Side-chain replacements in a nanobody against Porphyromonas structural protein P5

The target is structural protein P5 from Porphyromonas, possibly a single domain of it: MIKRNNPGNLRPSAQKWQGEITRQGDKYCEFATLEWGCRAMLKLLSTYRTKHKLTTVQGIITRWAPPTDGNDTPGYIRYVSKRLGVAAGAHLSSAQDVALARAMTKVETGQEVPIDVWERAQAMI

The starting binder is a nanobody (VHH) of 115 residues: QLQLVESGGGLVQAGGSMRLSCAASRNIAFAIMGWHRQAPGKQRELVAKINGSSLTYADSVKGRFTISRDNTKNTVYLQMNSLKVEDTAVYYCAAPRGRTFLTYWGQGTQVTVSS

In silico complex, binder last:
């Protein structure tokens, strides 16, 4: 079960995501459905690529889960790289977005979200 | 909560040098850290960024400014040489806030370059 329908453990900001039902004071976003939570995660990954030019496992995870927030960033990078079968510095295209998000969800929540949910979420962008 | 505290700003004559410091409340090894500035009437702009061994500079400061990091002191520096009047701005230390598109900012330090 994915807590708060939030597979990426996204944190709240002043600007709400579509489908976000986060309450005032919550430390993590909450979404009305799992598809909305998956969409927000995919959208944030796309922003990392297009606005911040982050296209490698190392670059993406260092921004997503930086050590300055208390994360085990090297461990996260190792798991995702191994699962995707790529070097941490290898360039990823948008074709890998769902695979990347699924690997990251396993680290964030310990659980898997079925591929069809990711595909529906991607269509909502 | 990451806290960033800038210091080292002040008044300096054109052609002069100044070093800014940013003390972080957490370990910054392998972190992305940056310096931004905001001149009067302008939008905040990236000045320099350090990401591992990768360094990025705005075109307007290349060859004059150097970003560096001392991991033992959890401090990021901006060495500014050959200062120009147009470098006058409030300088901010920055680090990304994870799992959002937001950024941790310091309070800023004023740099004023007089002719």
């Amino acid at each position: 079960m994915i807590k708060r329908n939030n597979p990426g453990n996204l944190r709240p900001s002043a600007q709400k995501w579509q489908g976000e039902i986060t309450r005032q004071g919550d430390k993590y976003c909450e979404f009305a459905t799992l598809e909305w939570g998956c969409r927000a995660m995919l959208k944030l990954l796309s922003t990392y690529r297009t606005k911040h030019k982050l296209t490698t496992v190392q670059g993406i995870i260092t921004r997503w889960a930086p050590p300055t927030d208390g994360n085990d960033t090297p461990g996260y990078i190792r798991y995702v790289s191994k699962r995707l079968g790529v070097a941490a510095g290898a360039h990823l295209s948008s074709a890998q977005d769902v695979a990347l998000a699924r690997a990251m969800t396993k680290v964030e929540t310990g659980q898997e979200v079925p591929i069809d949910v990711w595909e529906r979420a991607q269509a909502m962008i | 909560q990451l806290q960033l505290v800038e210091s080292g700003g002040g008044l300096v004559q054109a052609g002069g040098s100044m070093r800014l410091s940013c003390a972080a409340s957490r370990n910054i090894a392998f972190a992305i850290m940056g310096w931004h500035r905001q001149a009067p009437g302008k939008q905040r702009e990236l000045v320099a960024k350090i990401n591992g061994s990768s360094l990025t500079y705005a075109d307007s400061v290349k060859g004059r400014f150097t970003i560096s990091r001392d991991n033992t002191k959890n401090t990021v520096y901006l060495q500014m040489n050959s200062l120009k009047v147009e470098d006058t701005a409030v300088y901010y230390c920055a680090a990304p806030r994870g799992r959002t598109f937001l950024t941790y900012w310091g309070q800023g330090t004023q740099v004023t370059v007089s002719s």

The site on P5 combines a loop running from Gly8 to Ala14 with a largely helical surface that includes Tyr48, Thr62 to Asp69, and Glu108. The nanobody meets it mainly through CDR3, while CDR1 lies against target Thr62, Arg63, Pro67 and Thr68. Residues are numbered sequentially along each chain, without an antibody numbering scheme.

All structures and effects described here are computed, and none is measured by experiment. Each variant is made from and compared with the current lead, which at first is the starting binder.

The first replacement is L102D in CDR3, and predicted affinity is much higher. Leu102 rests against target Ser13 and forms a backbone hydrogen bond to target Arg63, whereas Asp102 keeps only the hydrogen bond. No new contact explains the gain, though a negative charge may suit a surface that carries Arg11 and Arg63. This variant becomes the current lead.

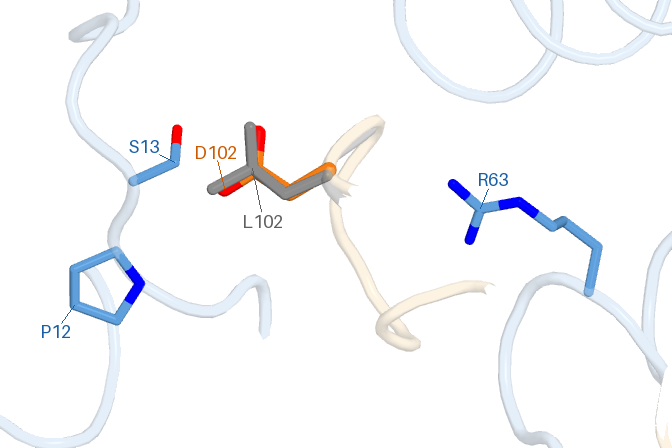
L102D beside target Pro12, Ser13 and Arg63, with the old side chain in gray, the new one in orange and target residues in blue. Only one of the repeated predictions is pictured each time, with dashes for its possible hydrogen bonds; the text follows the consensus of the predictions, so the two can differ.

R26K, in CDR1, leaves predicted affinity about the same. Lysine lies against target Thr68 as arginine does, so either long, basic side chain appears to serve. The lead keeps Arg26.

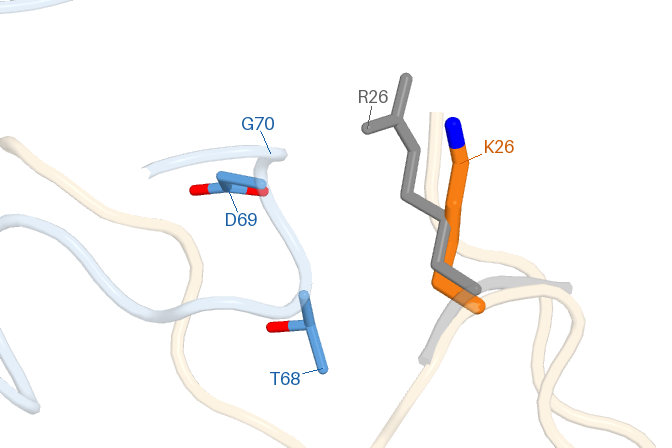
R26K near target Thr68, Asp69 and Gly70.

With R97Y in CDR3, the variant comes out far behind in the prediction. Tyrosine preserves the contact with target Arg11 and the backbone hydrogen bond to target Arg63, but loses arginine's hydrogen bond to the backbone of target Pro12. That bond may be worth more than relief from the like charge of target Arg11, and the rigid ring may also fit poorly. Arg97 stays.

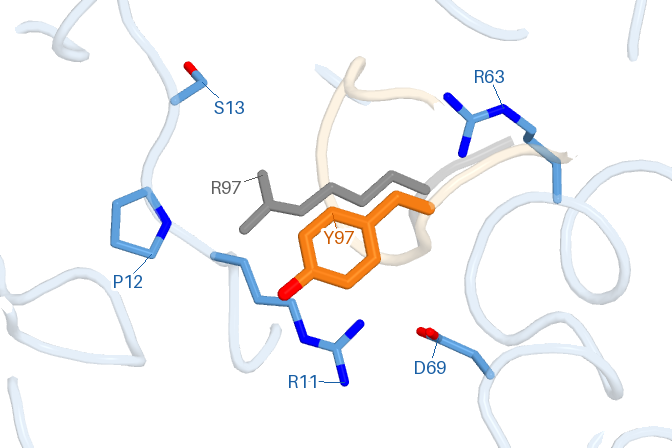
R97Y among target Arg11, Pro12, Ser13 and Arg63.

For R97T+R99S+D102E, all in CDR3, the predicted effect is strongly negative. The variant cannot be placed reliably on the target, so its contacts are unknown. It lacks both the Arg97 side chain that bonds to target Pro12 and the Arg99 side chain that pairs with target Glu108, but the loss cannot be assigned to any one replacement. None is kept.

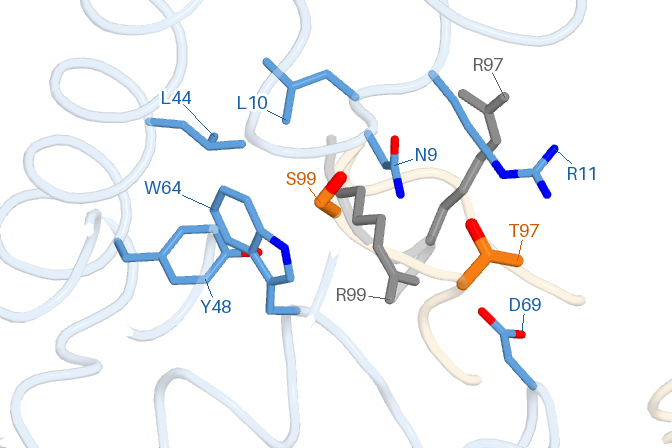
R97T and R99S with target Asn9, Arg11, Trp64 and Asp69.

On its own, D102E is neutral in the prediction. The longer glutamate retains the backbone bond to target Arg63, touches target Ser13 and hydrogen bonds to the backbone of target Ala14. Since these additions bring no clear benefit, the shared negative charge may be what counts. The result also points to the arginine replacements as the likelier cause of the preceding loss. Asp102 remains.

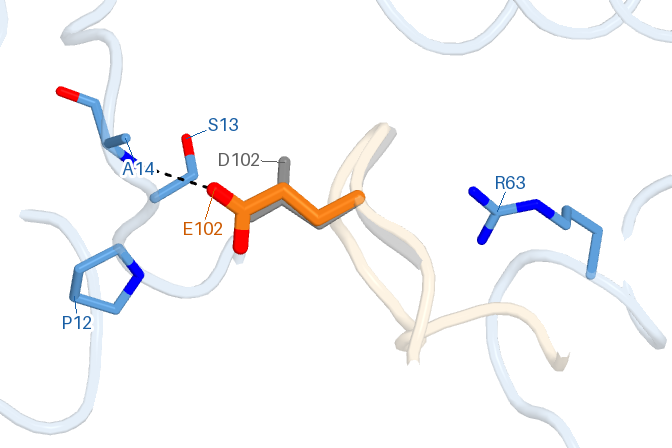
D102E beside target Ser13, Ala14 and Arg63.

F101D, at the adjacent CDR3 position, gives higher predicted affinity. Phenylalanine lies against target Trp17 and Leu44, while aspartate forms a salt bridge with target Lys51 and a hydrogen bond to target His52. The loop also adjusts: binder Arg99 gains contact with target Ala65, and binder Arg97 and Thr100 lose backbone bonds to target Arg63. The benefit could come from removing the bulky ring and need not depend on the new polar contacts. The variant becomes the current lead.

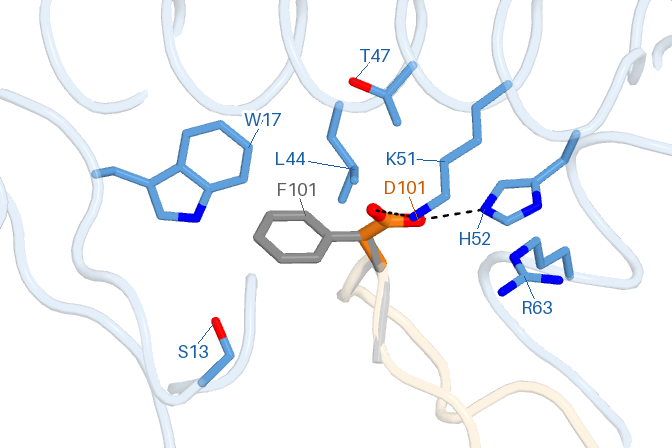
F101D among target Trp17, Leu44, Lys51 and His52.

The CDR3 variant R99T comes out behind in the prediction. Arg99 extends along target Asn9, Arg11, Trp64 and Ala65, hydrogen bonds to Asn71 and forms a salt bridge with Glu108, while its backbone pairs with those of target Arg11 and Trp64. Threonine touches target Leu10, Leu44 and Trp64 and bonds to the Arg11 backbone, but loses the backbone pairing and the links to Asn71 and Glu108, probably for want of length and charge. New contacts from binder Arg26 to target Thr68 through Gly70 do not compensate, and Arg99 is retained.

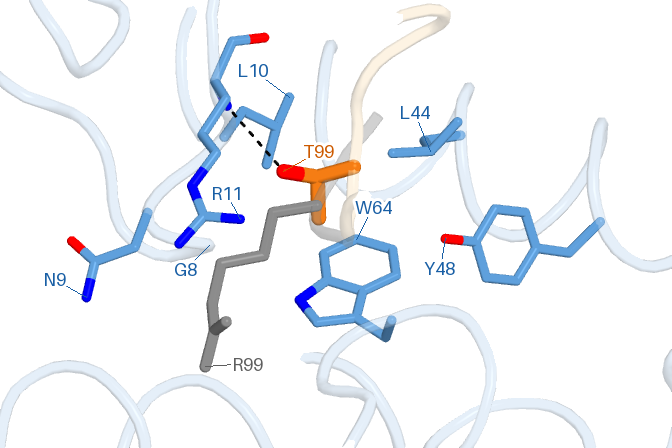
R99T among target Leu10, Arg11, Leu44 and Trp64.

In CDR1, F30G has a positive predicted effect. Both phenylalanine and glycine only graze target Thr62 and Pro67, so the contacts do not explain the result. Shedding a large, little-used ring may let the loop settle more easily. Gly30 is carried forward in the current lead.

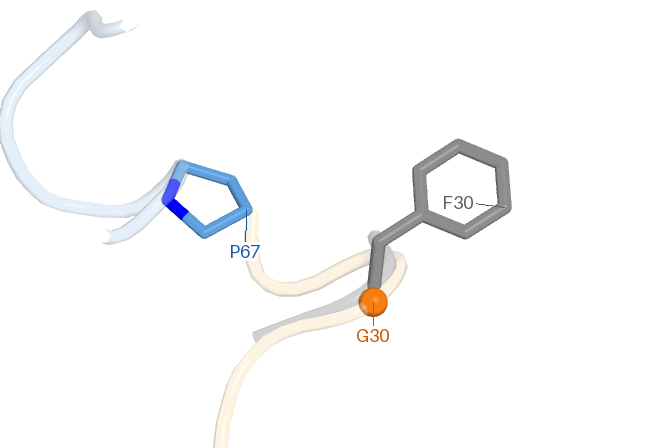
F30G near target Pro67.

Predicted affinity for R99V is much lower. Valine keeps the backbone pairing with target Arg11 and Trp64 and sits against target Asn9 and Leu10, but offers no polar group to target Asn71 or Glu108. Backbone bonds and nonpolar contact seem insufficient at this position, and the variant is set aside.

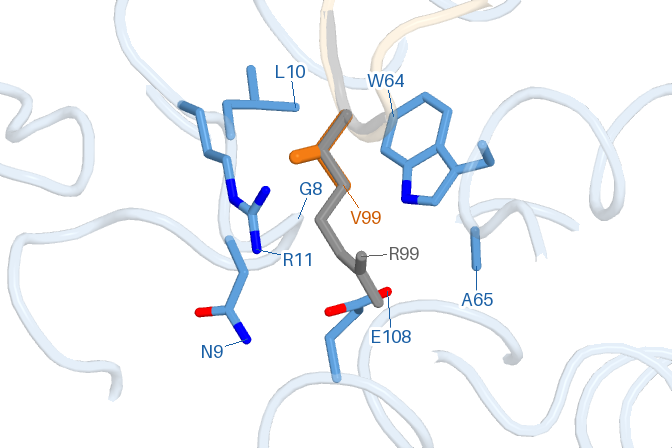
R99V among target Asn9, Arg11, Trp64 and Glu108.

I32Y, in CDR1, comes out level with the current lead in the prediction. Like isoleucine, tyrosine lies against target Thr62 and Arg63, and it adds contact with target Leu54 and a hydrogen bond to the backbone of target Gly59. There appears to be room for a larger residue but little reward for it, so Ile32 stays.

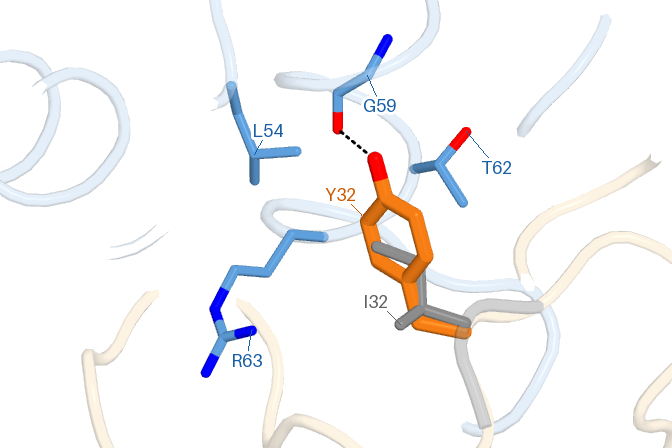
I32Y beside target Leu54, Gly59, Thr62 and Arg63.

The combination A29L+R99K+D101S, spanning CDR1 and CDR3, lowers predicted affinity. Binder residue 29 hardly reaches target Pro67 in either form. Lys99 preserves the backbone pairing and the salt bridge with target Glu108, but not the hydrogen bond to target Asn71. Ser101 keeps the bond to target His52 and adds a backbone bond to target Arg63, while losing the salt bridge with target Lys51. Lysine's amine may be an incomplete substitute for the branched guanidinium group, although this variant does not isolate it. The lead is unchanged.

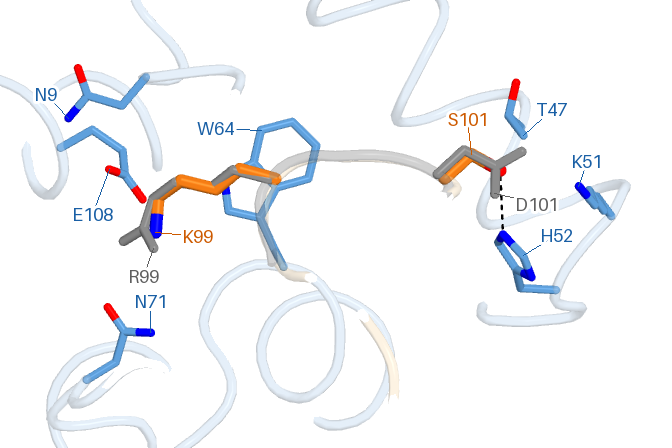
R99K and D101S with target Lys51, His52, Asn71 and Glu108.

N51L+D101G+Y104F comes out ahead in the prediction. In CDR2, binder Asn51 has only marginal contact with target Leu54 and Thr62, whereas leucine settles against Gln58 and Thr62 on a target helix. In CDR3, Gly101 gives up the bonds to target Lys51 and His52, and Phe104, lacking tyrosine's hydroxyl, loses a hydrogen bond to target Arg11. Binder Ile32 also gains contact with target Leu54. Closer nonpolar packing is a plausible source of the gain, but no single replacement can be credited. All three enter the current lead.

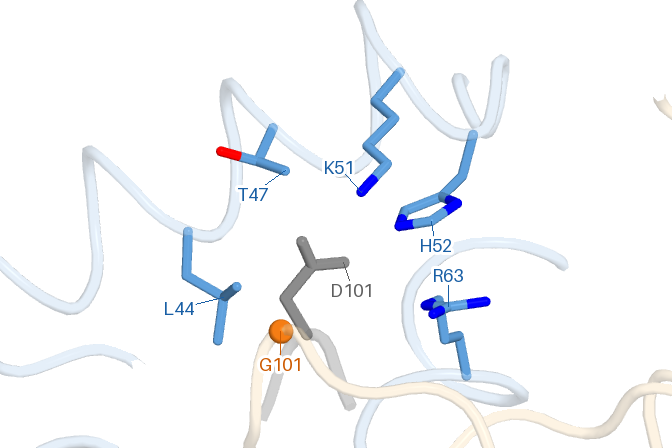
D101G near target Leu44, Lys51, His52 and Arg63.

The predicted effect of T100I, in CDR3, is strongly negative. Threonine fits against target Arg11 and Ser13; isoleucine keeps the Ser13 contact and gains a backbone bond to target Tyr48, but leaves Arg11. Hydrogen bonds from binder Arg97 to target Pro12 and from binder Thr103 to target Arg63 also disappear. The larger, nonpolar side chain probably disturbs the seating of the loop, and Thr100 is kept.

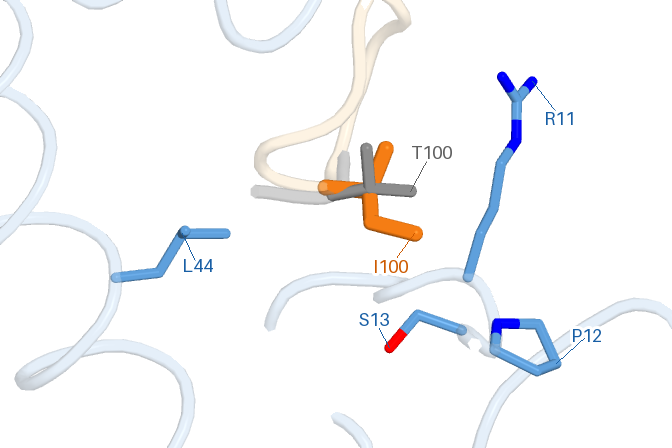
T100I beside target Arg11, Pro12, Ser13 and Leu44.

G101D restores the aspartate, and predicted affinity is essentially unchanged. The salt bridge with target Lys51 and the hydrogen bond to target His52 return, but may only repay the cost of stripping water from the charged groups. With glycine and aspartate level, the earlier F101D gain probably reflects removal of the ring, and the gain from N51L+D101G+Y104F more likely lies with N51L, Y104F or both. The lead keeps Gly101.

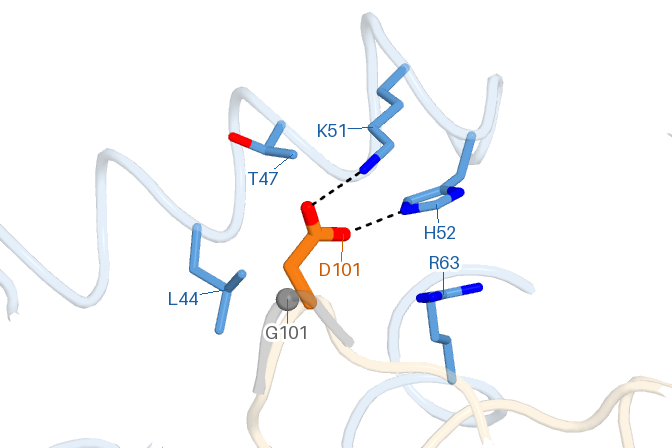
G101D near target Thr47, Lys51 and His52.

With G98E in CDR3, predicted affinity is lower. Glycine makes only light contact here. Glutamate presses against target Arg11, Pro66 and Asp69, forming a salt bridge with Arg11 and a hydrogen bond to target Asn71, but its charge lies close to that of Asp69. Binder Ala31 also loses contact with target Pro67. Repulsion and crowding may outweigh the new bonds, and Gly98 remains.

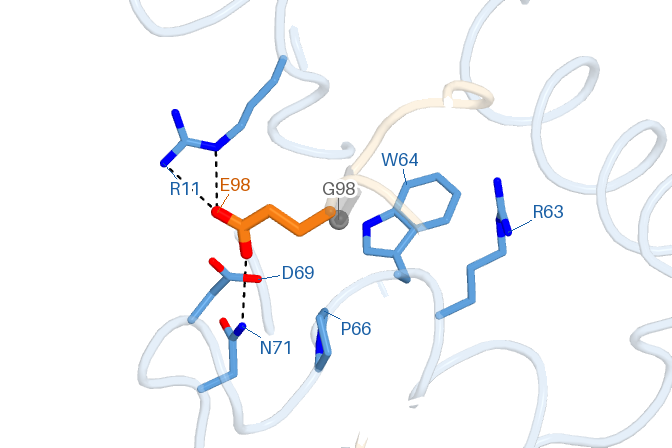
G98E among target Arg11, Pro66, Asp69 and Asn71.

A29S, in CDR1, makes no appreciable difference to the prediction. Serine, like alanine, only skims target Pro67, although binder Arg26 gains a hydrogen bond to the backbone of target Thr68. The position seems peripheral, and the lead retains Ala29.

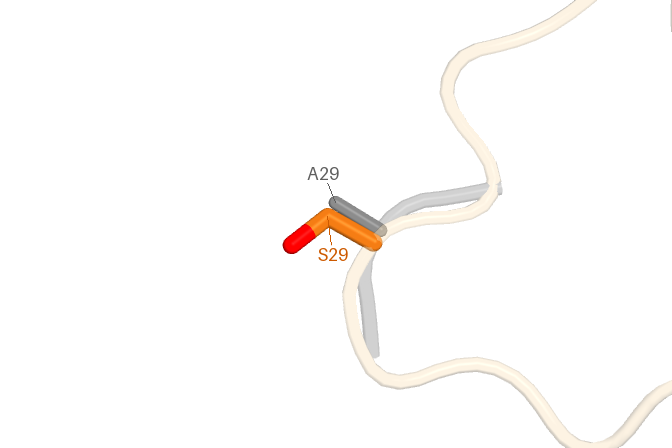
A29S, with no target residue close enough to be drawn.

R99M falls far behind the current lead in the prediction. Methionine maintains the backbone pairing and is long enough to touch target Asn9, Trp64 and Glu108, but makes neither the salt bridge with Glu108 nor the hydrogen bond to target Asn71. Binder Thr103 also loses its bond to target Arg63. Length without a charged, hydrogen-bonding tip appears inadequate, so Arg99 stays.

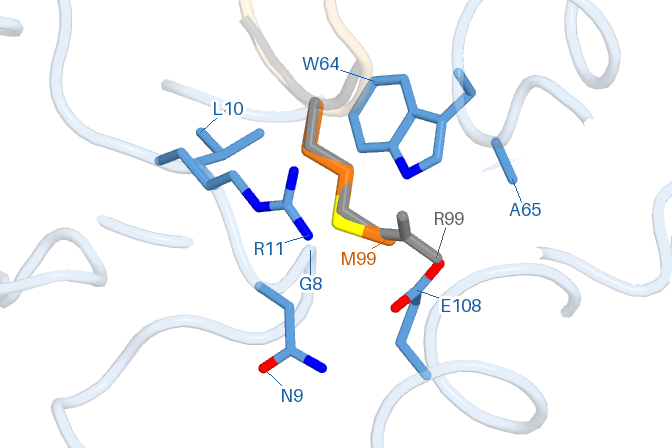
R99M among target Asn9, Arg11, Trp64 and Glu108.

For R97G, the predicted effect is negative. Glycine cannot supply the side-chain hydrogen bond to the backbone of target Pro12 and only brushes target Arg63, which again loses its bond from binder Thr103. Tyrosine at this position also forfeits the Pro12 bond, supporting the inference that it helps to hold CDR3 in place. The replacement is not kept.

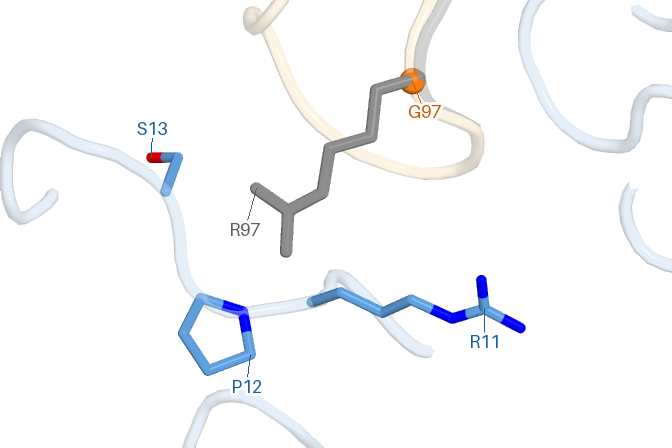
R97G beside target Arg11, Pro12 and Ser13.

R99G gives much lower predicted affinity. The backbone still pairs with target Arg11 and Trp64, but the side-chain packing and the bonds to target Asn71 and Glu108 are gone. With no contacts changing elsewhere, the loss most likely reflects the missing arginine side chain itself, and the lead stands.

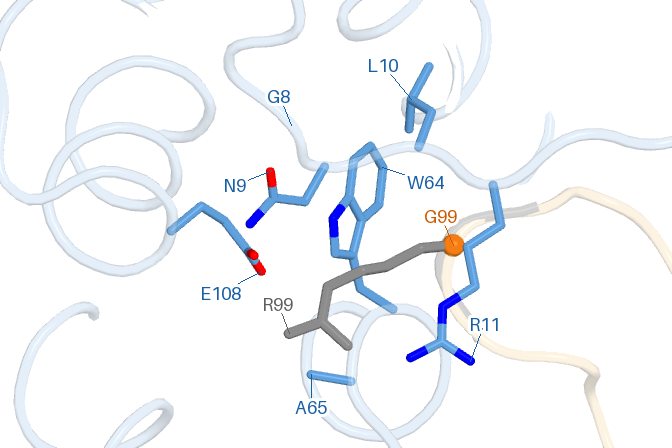
R99G among target Asn9, Arg11, Trp64 and Glu108.

The best design of the series carries F30G+N51L+F101G+L102D+Y104F relative to the starting binder. Its predicted affinity is much higher than that of the start, and its interface is modelled with confidence. Its sequence is: QLQLVESGGGLVQAGGSMRLSCAASRNIAGAIMGWHRQAPGKQRELVAKILGSSLTYADSVKGRFTISRDNTKNTVYLQMNSLKVEDTAVYYCAAPRGRTGDTFWGQGTQVTVSS

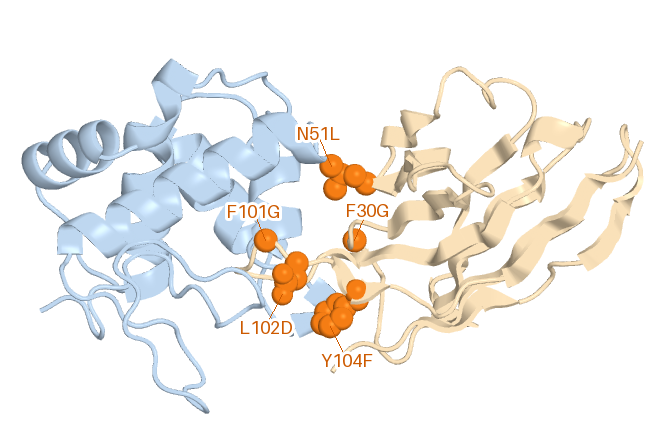
The whole final complex, with the target in pale blue, the binder in pale orange and the side chains that differ from the start as orange spheres.

Against this target, the predictions favor an interface centered on CDR3 with arginine at binder position 99. That residue pairs its backbone with target Arg11 and Trp64 and reaches Asn71 and Glu108 with its side chain, and every variant that replaces it comes out behind. Around it, the favored binder residues are Arg97, bonded to the backbone of target Pro12, a glycine at 98, and the small, polar Thr100 against target Arg11 and Ser13. At binder position 102, beside target Arg63, an acidic residue is preferred to leucine, with aspartate and glutamate about equal. At 101, glycine or aspartate serves.

Outside CDR3, the predictions favor glycine over phenylalanine at binder position 30 and accept isoleucine or tyrosine at 32, against target Thr62 and Arg63. Binder Leu51 and Phe104 are supported only as part of a combination, while positions 26 and 29 tolerate the conservative replacements tried. The choices to avoid in the binder are the loss of either CDR3 arginine, a glutamate at 98 next to target Asp69, and bulky nonpolar side chains at 100 to 102. Added contacts alone are a poor guide here, since several variants gain hydrogen bonds or salt bridges with no rise in predicted affinity.